The target is the flagellar protein FlgN from Alphaproteobacteria, possibly just one domain of it.

Target sequence: MNATIRAHNLIELMEDLVVVLEKENALLETPQAAELSPVVEEKQALFKHYNDHVEAISQDPGFAVALSDDLRTQLQTLAETFEALMTINRRKLEILTKSSQHVVNRIIEAAKQAAGDIPGYGRQGAISNGRAAAPIAMNREI

Starting binder sequence: SSLSPKEILELVGGNDDSSLKALQKAFDDIDDDDDDDLKELLKAALKILQLKQSRIEFKSPSSFFSSSSSSSR

In silico complex, binder last:
Amino acid sequence: MNATIRAHNLIELMEDLVVVLEKENALLETPQAAELSPVVEEKQALFKHYNDHVEAISQDPGFAVALSDDLRTQLQTLAETFEALMTINRRKLEILTKSSQHVVNRIIEAAKQAAGDIPGYGRQGAISNGRAAAPIAMNREI
Amino acid sequence: SSLSPKEILELVGGNDDSSLKALQKAFDDIDDDDDDDLKELLKAALKILQLKQSRIEFKSPSSFFSSSSSSSR
Repeated sequence: MNATIRAHNLIELMEDLVVVLEKENALLETPQAAELSPVVEEKQALFKHYNDHVEAISQDPGFAVALSDDLRTQLQTLAETFEALMTINRRKLEILTKSSQHVVNRIIEAAKQAAGDIPGYGRQGAISNGRAAAPIAMNREI
Repeated sequence: SSLSPKEILELVGGNDDSSLKALQKAFDDIDDDDDDDLKELLKAALKILQLKQSRIEFKSPSSFFSSSSSSSR
């Protein structure tokens, strides 16, 4: 395939990836599973096509030499934008995954304690004069 | 019928599409007066797998540009 054609196809895909990454990064500020699902599916589909083009380019030793200066500059500028958005995206995903894992672990620990037993009556309620016994109870209400 | 906390943790550790589908089905099957802790746990577990599935490995495009030109030699 002609290097100019590969470059234009890659530019189009990367522009679409920039749009979907901006959308995902905004949704990750207040993440809700129903809103994220279609964006993640679009991201995965676009990245599959991107990876196919990148693989084809890696098998074409003349690609970088054949690029015009204008297309090289355009791809470089777009690549910088894409990589900056991916850096933000990976950090947000990592932080949110760890935070959500802590939430799961706290819910499970609270459920184990509630199901455990009442080994002396005042175990948890020694200071239970006004607050829900666990933060999970507050979160359920909300 | 309903997943235990241990089963939910095992699905989160599975980190694949079948685990996500199983959690999604369990969450969609919640209704009525199901336990609020179970609802919150399934919601958080679904979020974890969805976030993990959005972490994509890719090759940086900058590696294809022989940026340089070797003029630095």

Every structure and every verdict on binding here comes from computation, not from experiment.

Problem: With the starting binder as the reference, what follows from mutating isoleucine 48 to leucine in its third helix and arginine 55 to lysine in the next loop?

Solution: Predicted affinity increases, and this design becomes the reference. Leu48 keeps isoleucine's contacts with target Ser100, Gln101 and Val104 and adds Thr97. Lys55 also reaches target Thr97 while staying against Leu93. Fuller coverage of this helix may explain the gain, though neither mutation can claim it alone.

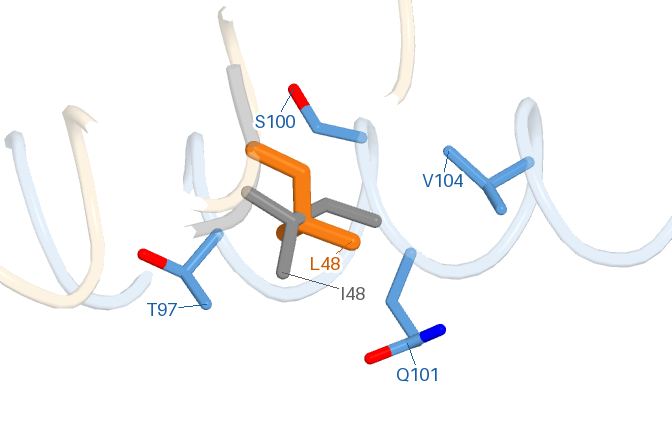
Isoleucine 48 to leucine beside target Thr97, Ser100, Gln101 and Val104, with the old side chain gray, the new one orange and the target's residues blue. These views use one predicted model apiece and draw its polar contacts as dashes; only those that persist from model to model count as bonds in the text.

Problem: What happens with leucine 48 to alanine, lysine 55 to glutamate and isoleucine 56 to valine?

Solution: The design is far less likely to bind, by the model, so the reference stays. Ala48 retains only target Ser100, and Val56 loses target Gln44. Glu55 hydrogen-bonds to target Thr97, but that apparently cannot offset the packing lost with shorter side chains.

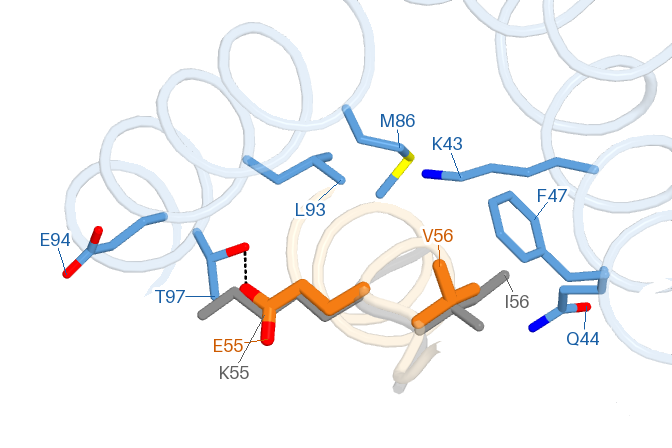
Isoleucine 56 to valine and lysine 55 to glutamate near target Lys43, Phe47, Leu93 and Thr97.

Problem: How do glutamine 53 to methionine, at the third helix's end, and the loop mutations phenylalanine 58 to tyrosine and lysine 59 to proline fare?

Solution: Together they are expected to help, and all three enter the reference. Tyr58 remains among target Phe47, Tyr50, Phe82 and Met86, gives up Arg90, and hydrogen-bonds to Glu83, which binder Ser60 releases. Pro59 keeps the backbone hydrogen bond to target Tyr50 and now packs against it, perhaps also stiffening the loop. Met53 preserves the backbone bond to target Gln44.

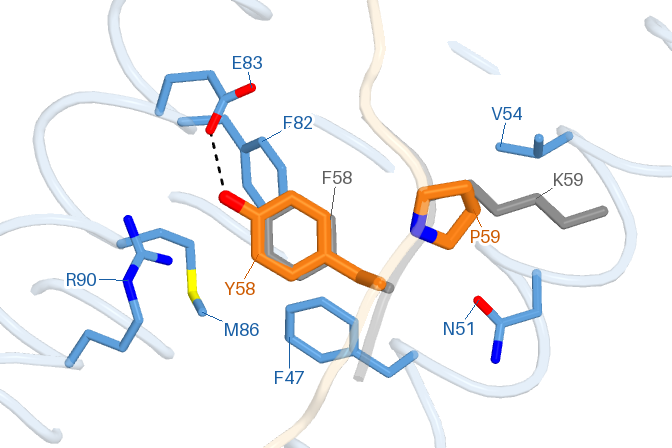
Phenylalanine 58 to tyrosine and lysine 59 to proline near target Phe47, Val54, Phe82 and Glu83.

Problem: What comes of glutamine 24 to glutamate in the second helix and glutamate 40 to methionine in the third?

Solution: Predicted affinity holds level, and the reference stands. Glu24 inherits the hydrogen bond to target Ser37, and Met40 rests on target Ile107 as glutamate does.

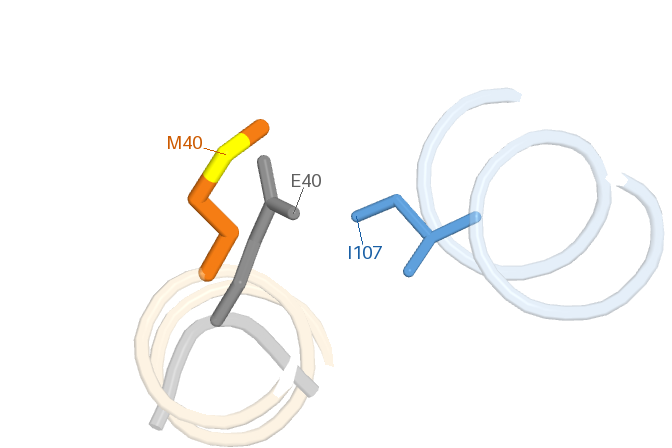
Glutamate 40 to methionine beside target Ile107.

Problem: What about leucine 9 to methionine in the first helix, with glutamate 40 to leucine and serine 66 to glutamine?

Solution: The score finds little difference, so none is kept. Met9 adds target Val104 to its Ile108 contact, while Leu40 only grazes target Ile107. Gln66, like serine, merely brushes target Ala64.

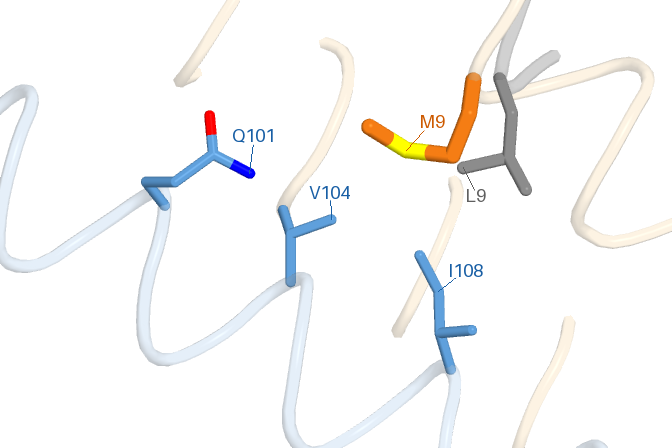
Leucine 9 to methionine near target Gln101, Val104 and Ile108.

Problem: How does the binder respond to glutamine 50 to leucine, plus proline 61 to phenylalanine and serine 63 to phenylalanine in the fourth helix?

Solution: It is about as likely to bind, by the model, and the reference remains. Leu50 exchanges a hydrogen bond to target Ala33's backbone for added packing on Ser37 and Val40. Phe61 leaves target Phe82 and Glu83 for Leu10, Met14, Tyr50 and Val54, and Phe63 meets target Ile57. Binder Phe64 loses target Met14 and Tyr50, so the new rings may largely redistribute existing packing.

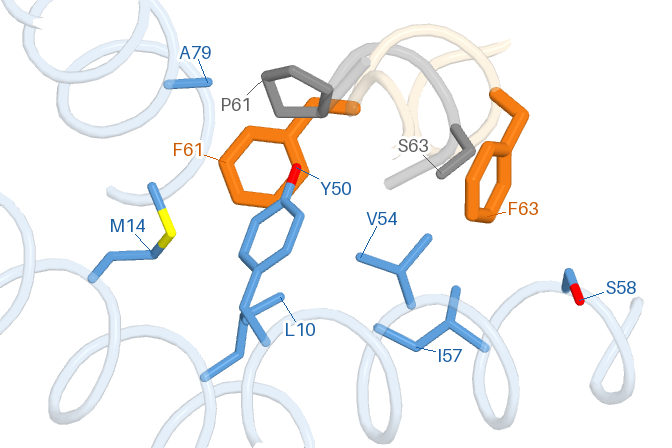
Proline 61 to phenylalanine and serine 63 to phenylalanine near target Leu10, Met14, Tyr50 and Ile57.

Problem: Do the loop mutations aspartate 16 to asparagine and serine 66 to glycine change anything?

Solution: They are expected neither to help nor to hurt, and are dropped. Position 16 has no lasting target contact either way, and position 66 still only skims target Ala64.

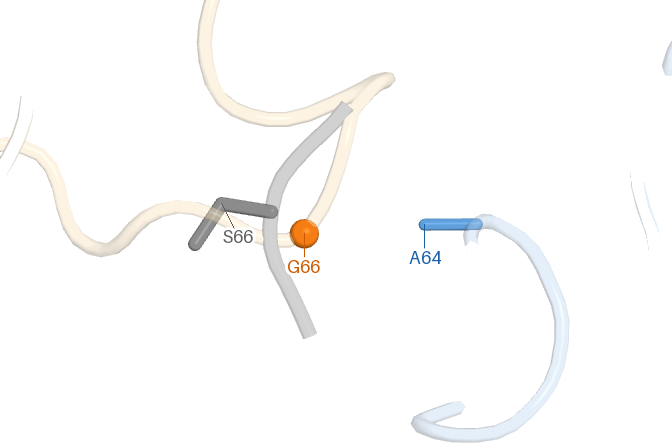
Serine 66 to glycine beside target Ala64.

Problem: What results from aspartate 36 to glutamate in the third helix and serine 68 to aspartate in the tail?

Solution: Predicted affinity is essentially unchanged, as is the reference. Neither position engages the target consistently, before or after.

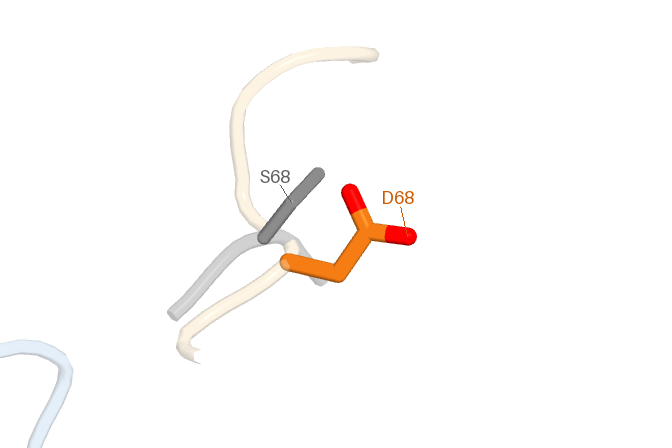
Serine 68 to aspartate, with no target residue near enough to draw.

Problem: Where do glutamate 40 to arginine and, in the fourth helix, phenylalanine 65 to leucine lead?

Solution: The design roughly ties by the score and is set aside. Arg40 still lies against target Ile107 despite the reversed charge, suggesting that charge matters little here. Leu65 loses target Ala79 but holds Leu75 and Gln76, so an aromatic ring seems optional.

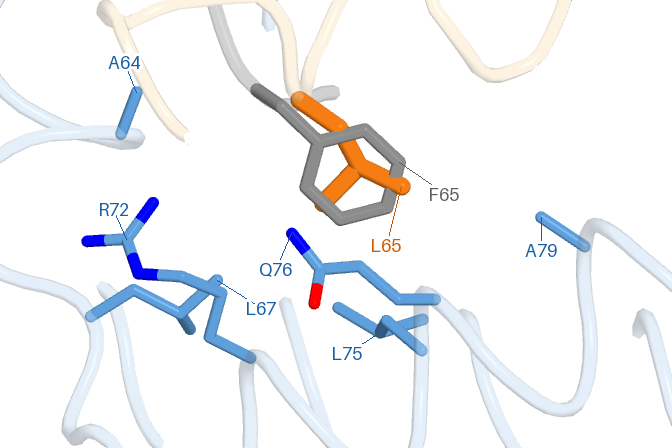
Phenylalanine 65 to leucine near target Leu75, Gln76 and Ala79.

Problem: What do leucine 41 to phenylalanine and lysine 47 to leucine do in the third helix?

Solution: Predicted binding stays much the same, leaving the reference in place. Phe41 extends from target Ile107 to Ile108, while Leu47 loosens the contact with target Pro31. The hydrophobic patch at position 41 appears to have room for a larger residue.

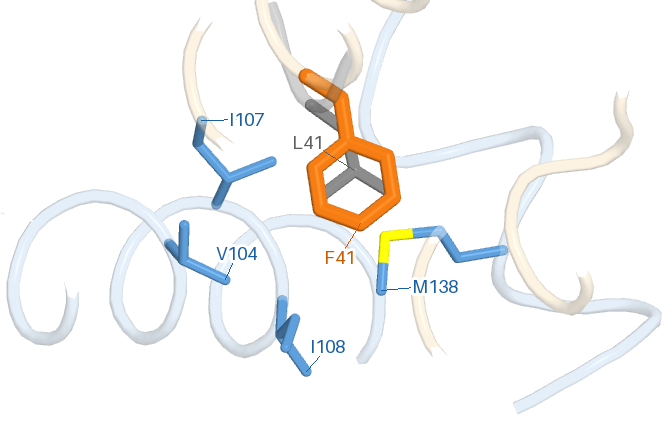
Leucine 41 to phenylalanine near target Val104, Ile107 and Ile108.

Problem: How does a step with isoleucine 56 to leucine and phenylalanine 65 to tyrosine compare?

Solution: It is neither superior nor inferior by the score, and is not adopted. Leu56 covers the same target Lys43, Gln44 and Phe47. Tyr65 keeps its packing and adds a backbone hydrogen bond with target Arg72, while binder Lys55 slips off target Thr97.

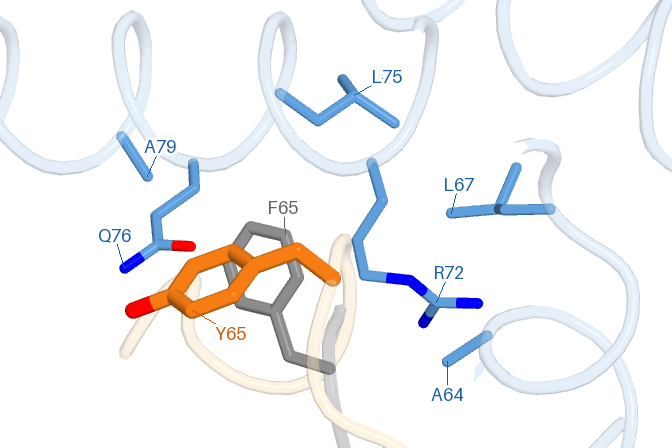
Phenylalanine 65 to tyrosine near target Arg72, Leu75, Gln76 and Ala79.

Problem: What is the effect of leucine 41 to glycine, leucine 48 to isoleucine and, in the tail, serine 67 to arginine?

Solution: Predicted affinity decreases sharply, and the reference is retained. Gly41 has no side chain to cover target Ile107 and may weaken its own helix. Ile48 loses target Thr97, as does binder Lys55, undoing contacts from the first step. Arg67, like serine, hardly meets the target. Glycine is a plausible main cause, but is not tested alone.

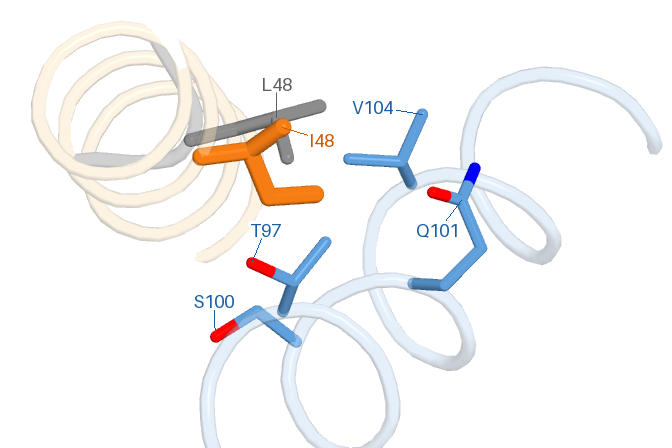
Leucine 48 to isoleucine near target Thr97, Ser100, Gln101 and Val104.

Problem: What follows from lysine 52 to leucine, proline 61 to aspartate and serine 67 to histidine?

Solution: They are expected to hurt badly and are discarded. The binder docks differently. Where Pro61 packs against target Ala79, Phe82 and Glu83, Asp61 brings a negative charge close to Glu83, and repulsion may drive the rearrangement. Leu52 gains packing on target Leu96 and Thr97, while His67 stays marginal.

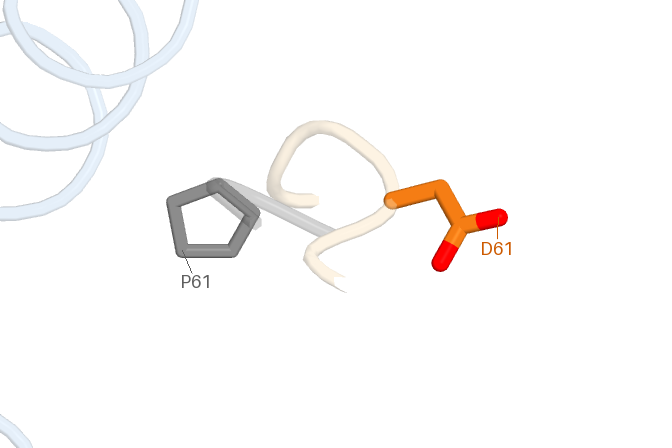
Proline 61 to aspartate, with the old binder laid onto the new pose and no target residue near enough to draw.

Problem: How do leucine 46 to tryptophan, lysine 55 to tyrosine and isoleucine 56 to threonine turn out?

Solution: The model rates binding about equally likely, so the reference continues. Trp46 spreads from target Ala33 to Ala34. Tyr55 leaves target Thr97, keeps Leu93 and hydrogen-bonds to Arg90 and Glu94, whereas Thr56 retains only target Phe47. These gains and losses may cancel.

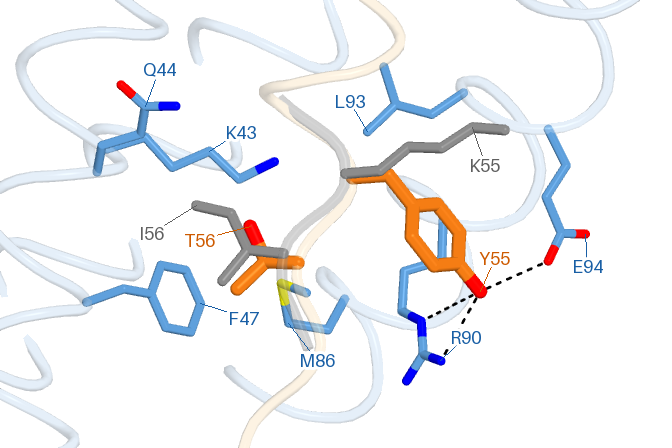
Lysine 55 to tyrosine and isoleucine 56 to threonine near target Phe47, Arg90, Leu93 and Glu94.

Problem: What happens with lysine 52 to aspartate and lysine 55 to phenylalanine?

Solution: The design is far inferior by the score and is not kept. The binder shifts, Phe55 finds no stable partner in place of target Leu93 and Thr97, and Asp52 touches the target only faintly. Phenylalanine lacks the hydroxyl available to tyrosine in the previous step, which may matter, as may replacing two positive charges with one negative.

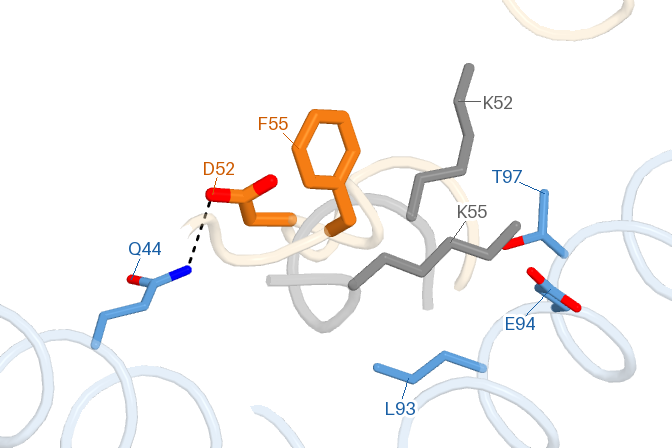
Lysine 55 to phenylalanine and lysine 52 to aspartate near target Gln44, Leu93, Glu94 and Thr97.

Problem: What comes of lysine 47 to leucine, leucine 51 to glutamine and phenylalanine 64 to glutamate?

Solution: Predicted affinity decreases, and the reference holds. Glu64 keeps target Ile57 but abandons Leu10, Met14 and Tyr50, a hydrophobic cluster poorly suited to a charge. Gln51 stays on target Leu93 and Leu96 and adds hydrogen bonds to Ser100 and the Thr97 backbone, though burying a polar group can be costly. Leu47, tolerated earlier, touches target Pro31 and Ala33.

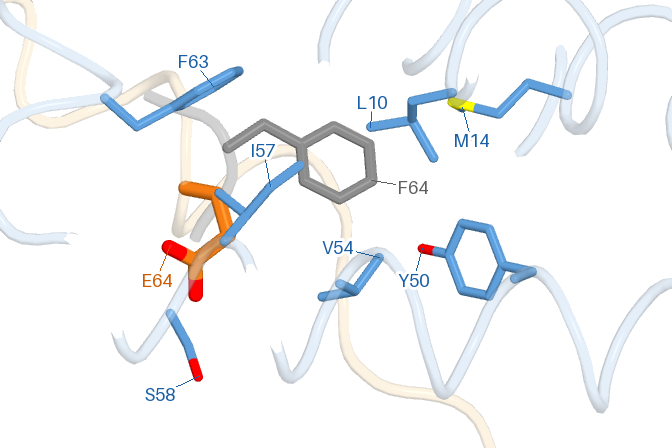
Phenylalanine 64 to glutamate near target Leu10, Met14, Tyr50 and Ile57.

Problem: How does the binder take glutamine 50 to proline, phenylalanine 64 to asparagine and serine 67 to phenylalanine?

Solution: It is much less likely to bind, by the model, so the reference is unchanged. The pose moves. Pro50 loses the hydrogen bond to target Ala33, but leucine does so harmlessly, making helix distortion the likelier fault. Asn64 trades the hydrophobic cluster for target Val54 alone. Phe67 settles on target Leu75 and Gln76 as binder Phe65 loses Gln76 and Ala79.

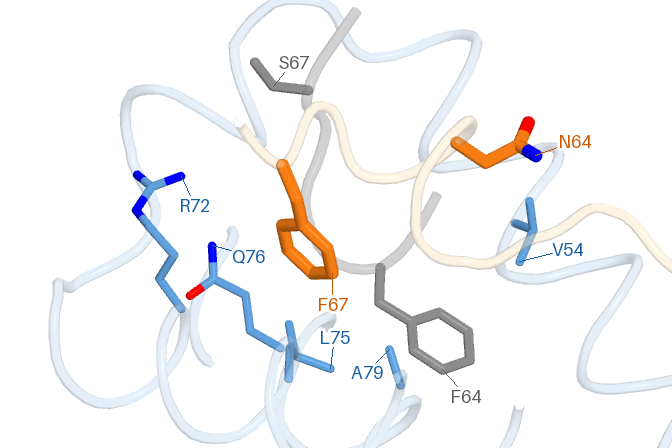
Phenylalanine 64 to asparagine and serine 67 to phenylalanine near target Val54, Leu75 and Gln76, with the old binder laid onto the new pose.

Problem: What do leucine 41 to arginine and methionine 53 to threonine bring?

Solution: This pair is expected to hurt greatly and is left behind. The binder slides, Arg41 leaves target Ile107, and Thr53 loses the backbone bond to target Gln44. Given the phenylalanine and glycine results, position 41 probably needs hydrophobic bulk, though threonine may share the blame.

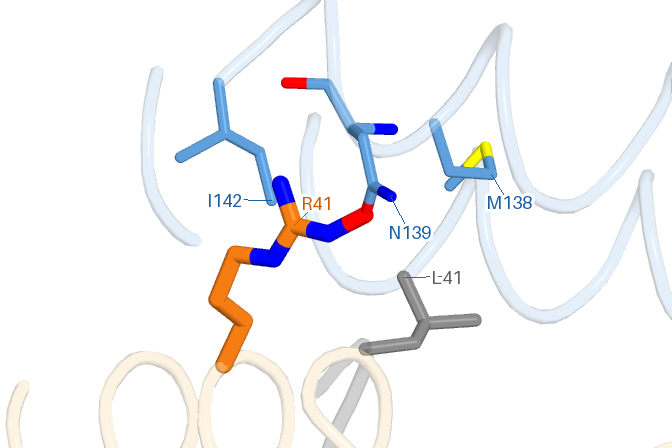
Leucine 41 to arginine near target Met138, Asn139 and Ile142, with the old binder laid onto the new pose.

Problem: Where do glutamine 24 to valine, leucine 46 to arginine and proline 59 to lysine leave the design?

Solution: Predicted affinity decreases steeply, and the reference survives. Val24 gives up the hydrogen bond to target Ser37, Arg46 leaves target Ala33, and binder Lys47 and Gln50 lose their hold on target Pro31 and Ala33. Lys59 forms a salt bridge with target Glu55 but stops packing on Tyr50. The added charge pair apparently cannot repay these losses.

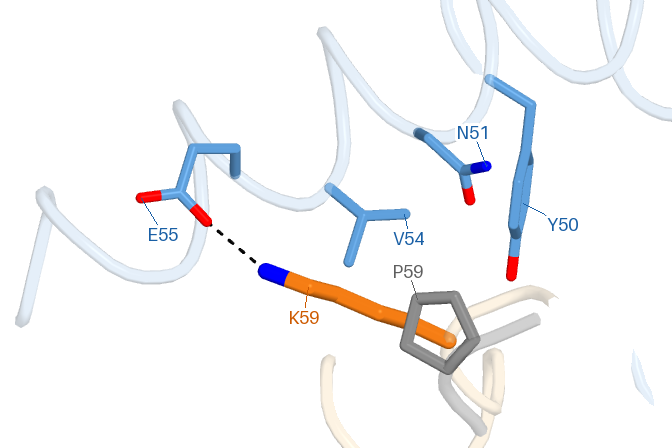
Proline 59 to lysine near target Tyr50, Asn51, Val54 and Glu55.

The best design overall comes from the third step. It carries Leu48, Met53, Lys55, Tyr58 and Pro59, and is far superior to the start by the score.

Final binder sequence: SSLSPKEILELVGGNDDSSLKALQKAFDDIDDDDDDDLKELLKAALKLLQLKMSKIEYPSPSSFFSSSSSSSR

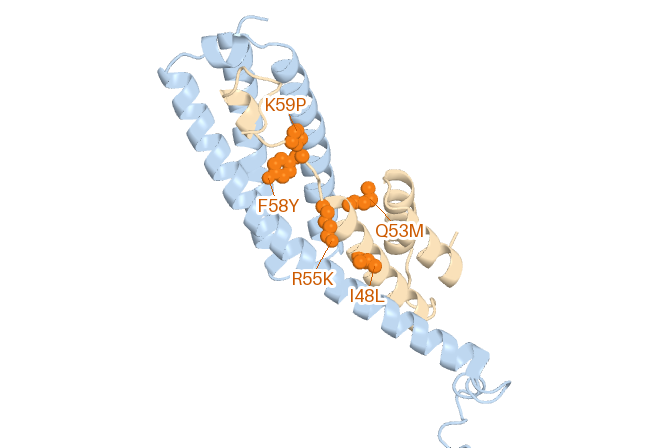
The final complex, with the target pale blue, the binder pale orange and the side chains that differ from the start as orange spheres.

The predictions favor an extended, largely hydrophobic interface, although combined mutations leave each position's share uncertain. Along the binder's third helix, they favor leucine or phenylalanine at 41 against target Ile107, a bulky nonpolar residue at 46 against Ala33, and leucines at 48 and 51 over the stretch from Leu93 to Val104. Binder Ser54, never varied, hydrogen-bonds to target Glu24 and Lys43.

In the loop, they favor lysine or tyrosine at 55 beside target Leu93, isoleucine or leucine at 56 on Phe47, tyrosine at 58 among the target's aromatic rings and bonded to Glu83, and proline at 59 on Tyr50. The fourth helix does best with nonpolar residues at 61 and 64 and a large hydrophobic or aromatic one at 65. Binder positions 16, 36, 40, 66 and 68 appear tolerant.

The predictions argue against shrinking 41 or 48, putting arginine at 41 or 46, placing proline at 50, bringing an acid near target Glu83, and making 64 polar. Extra hydrogen bonds or salt bridges do not rescue the designs that give up this packing.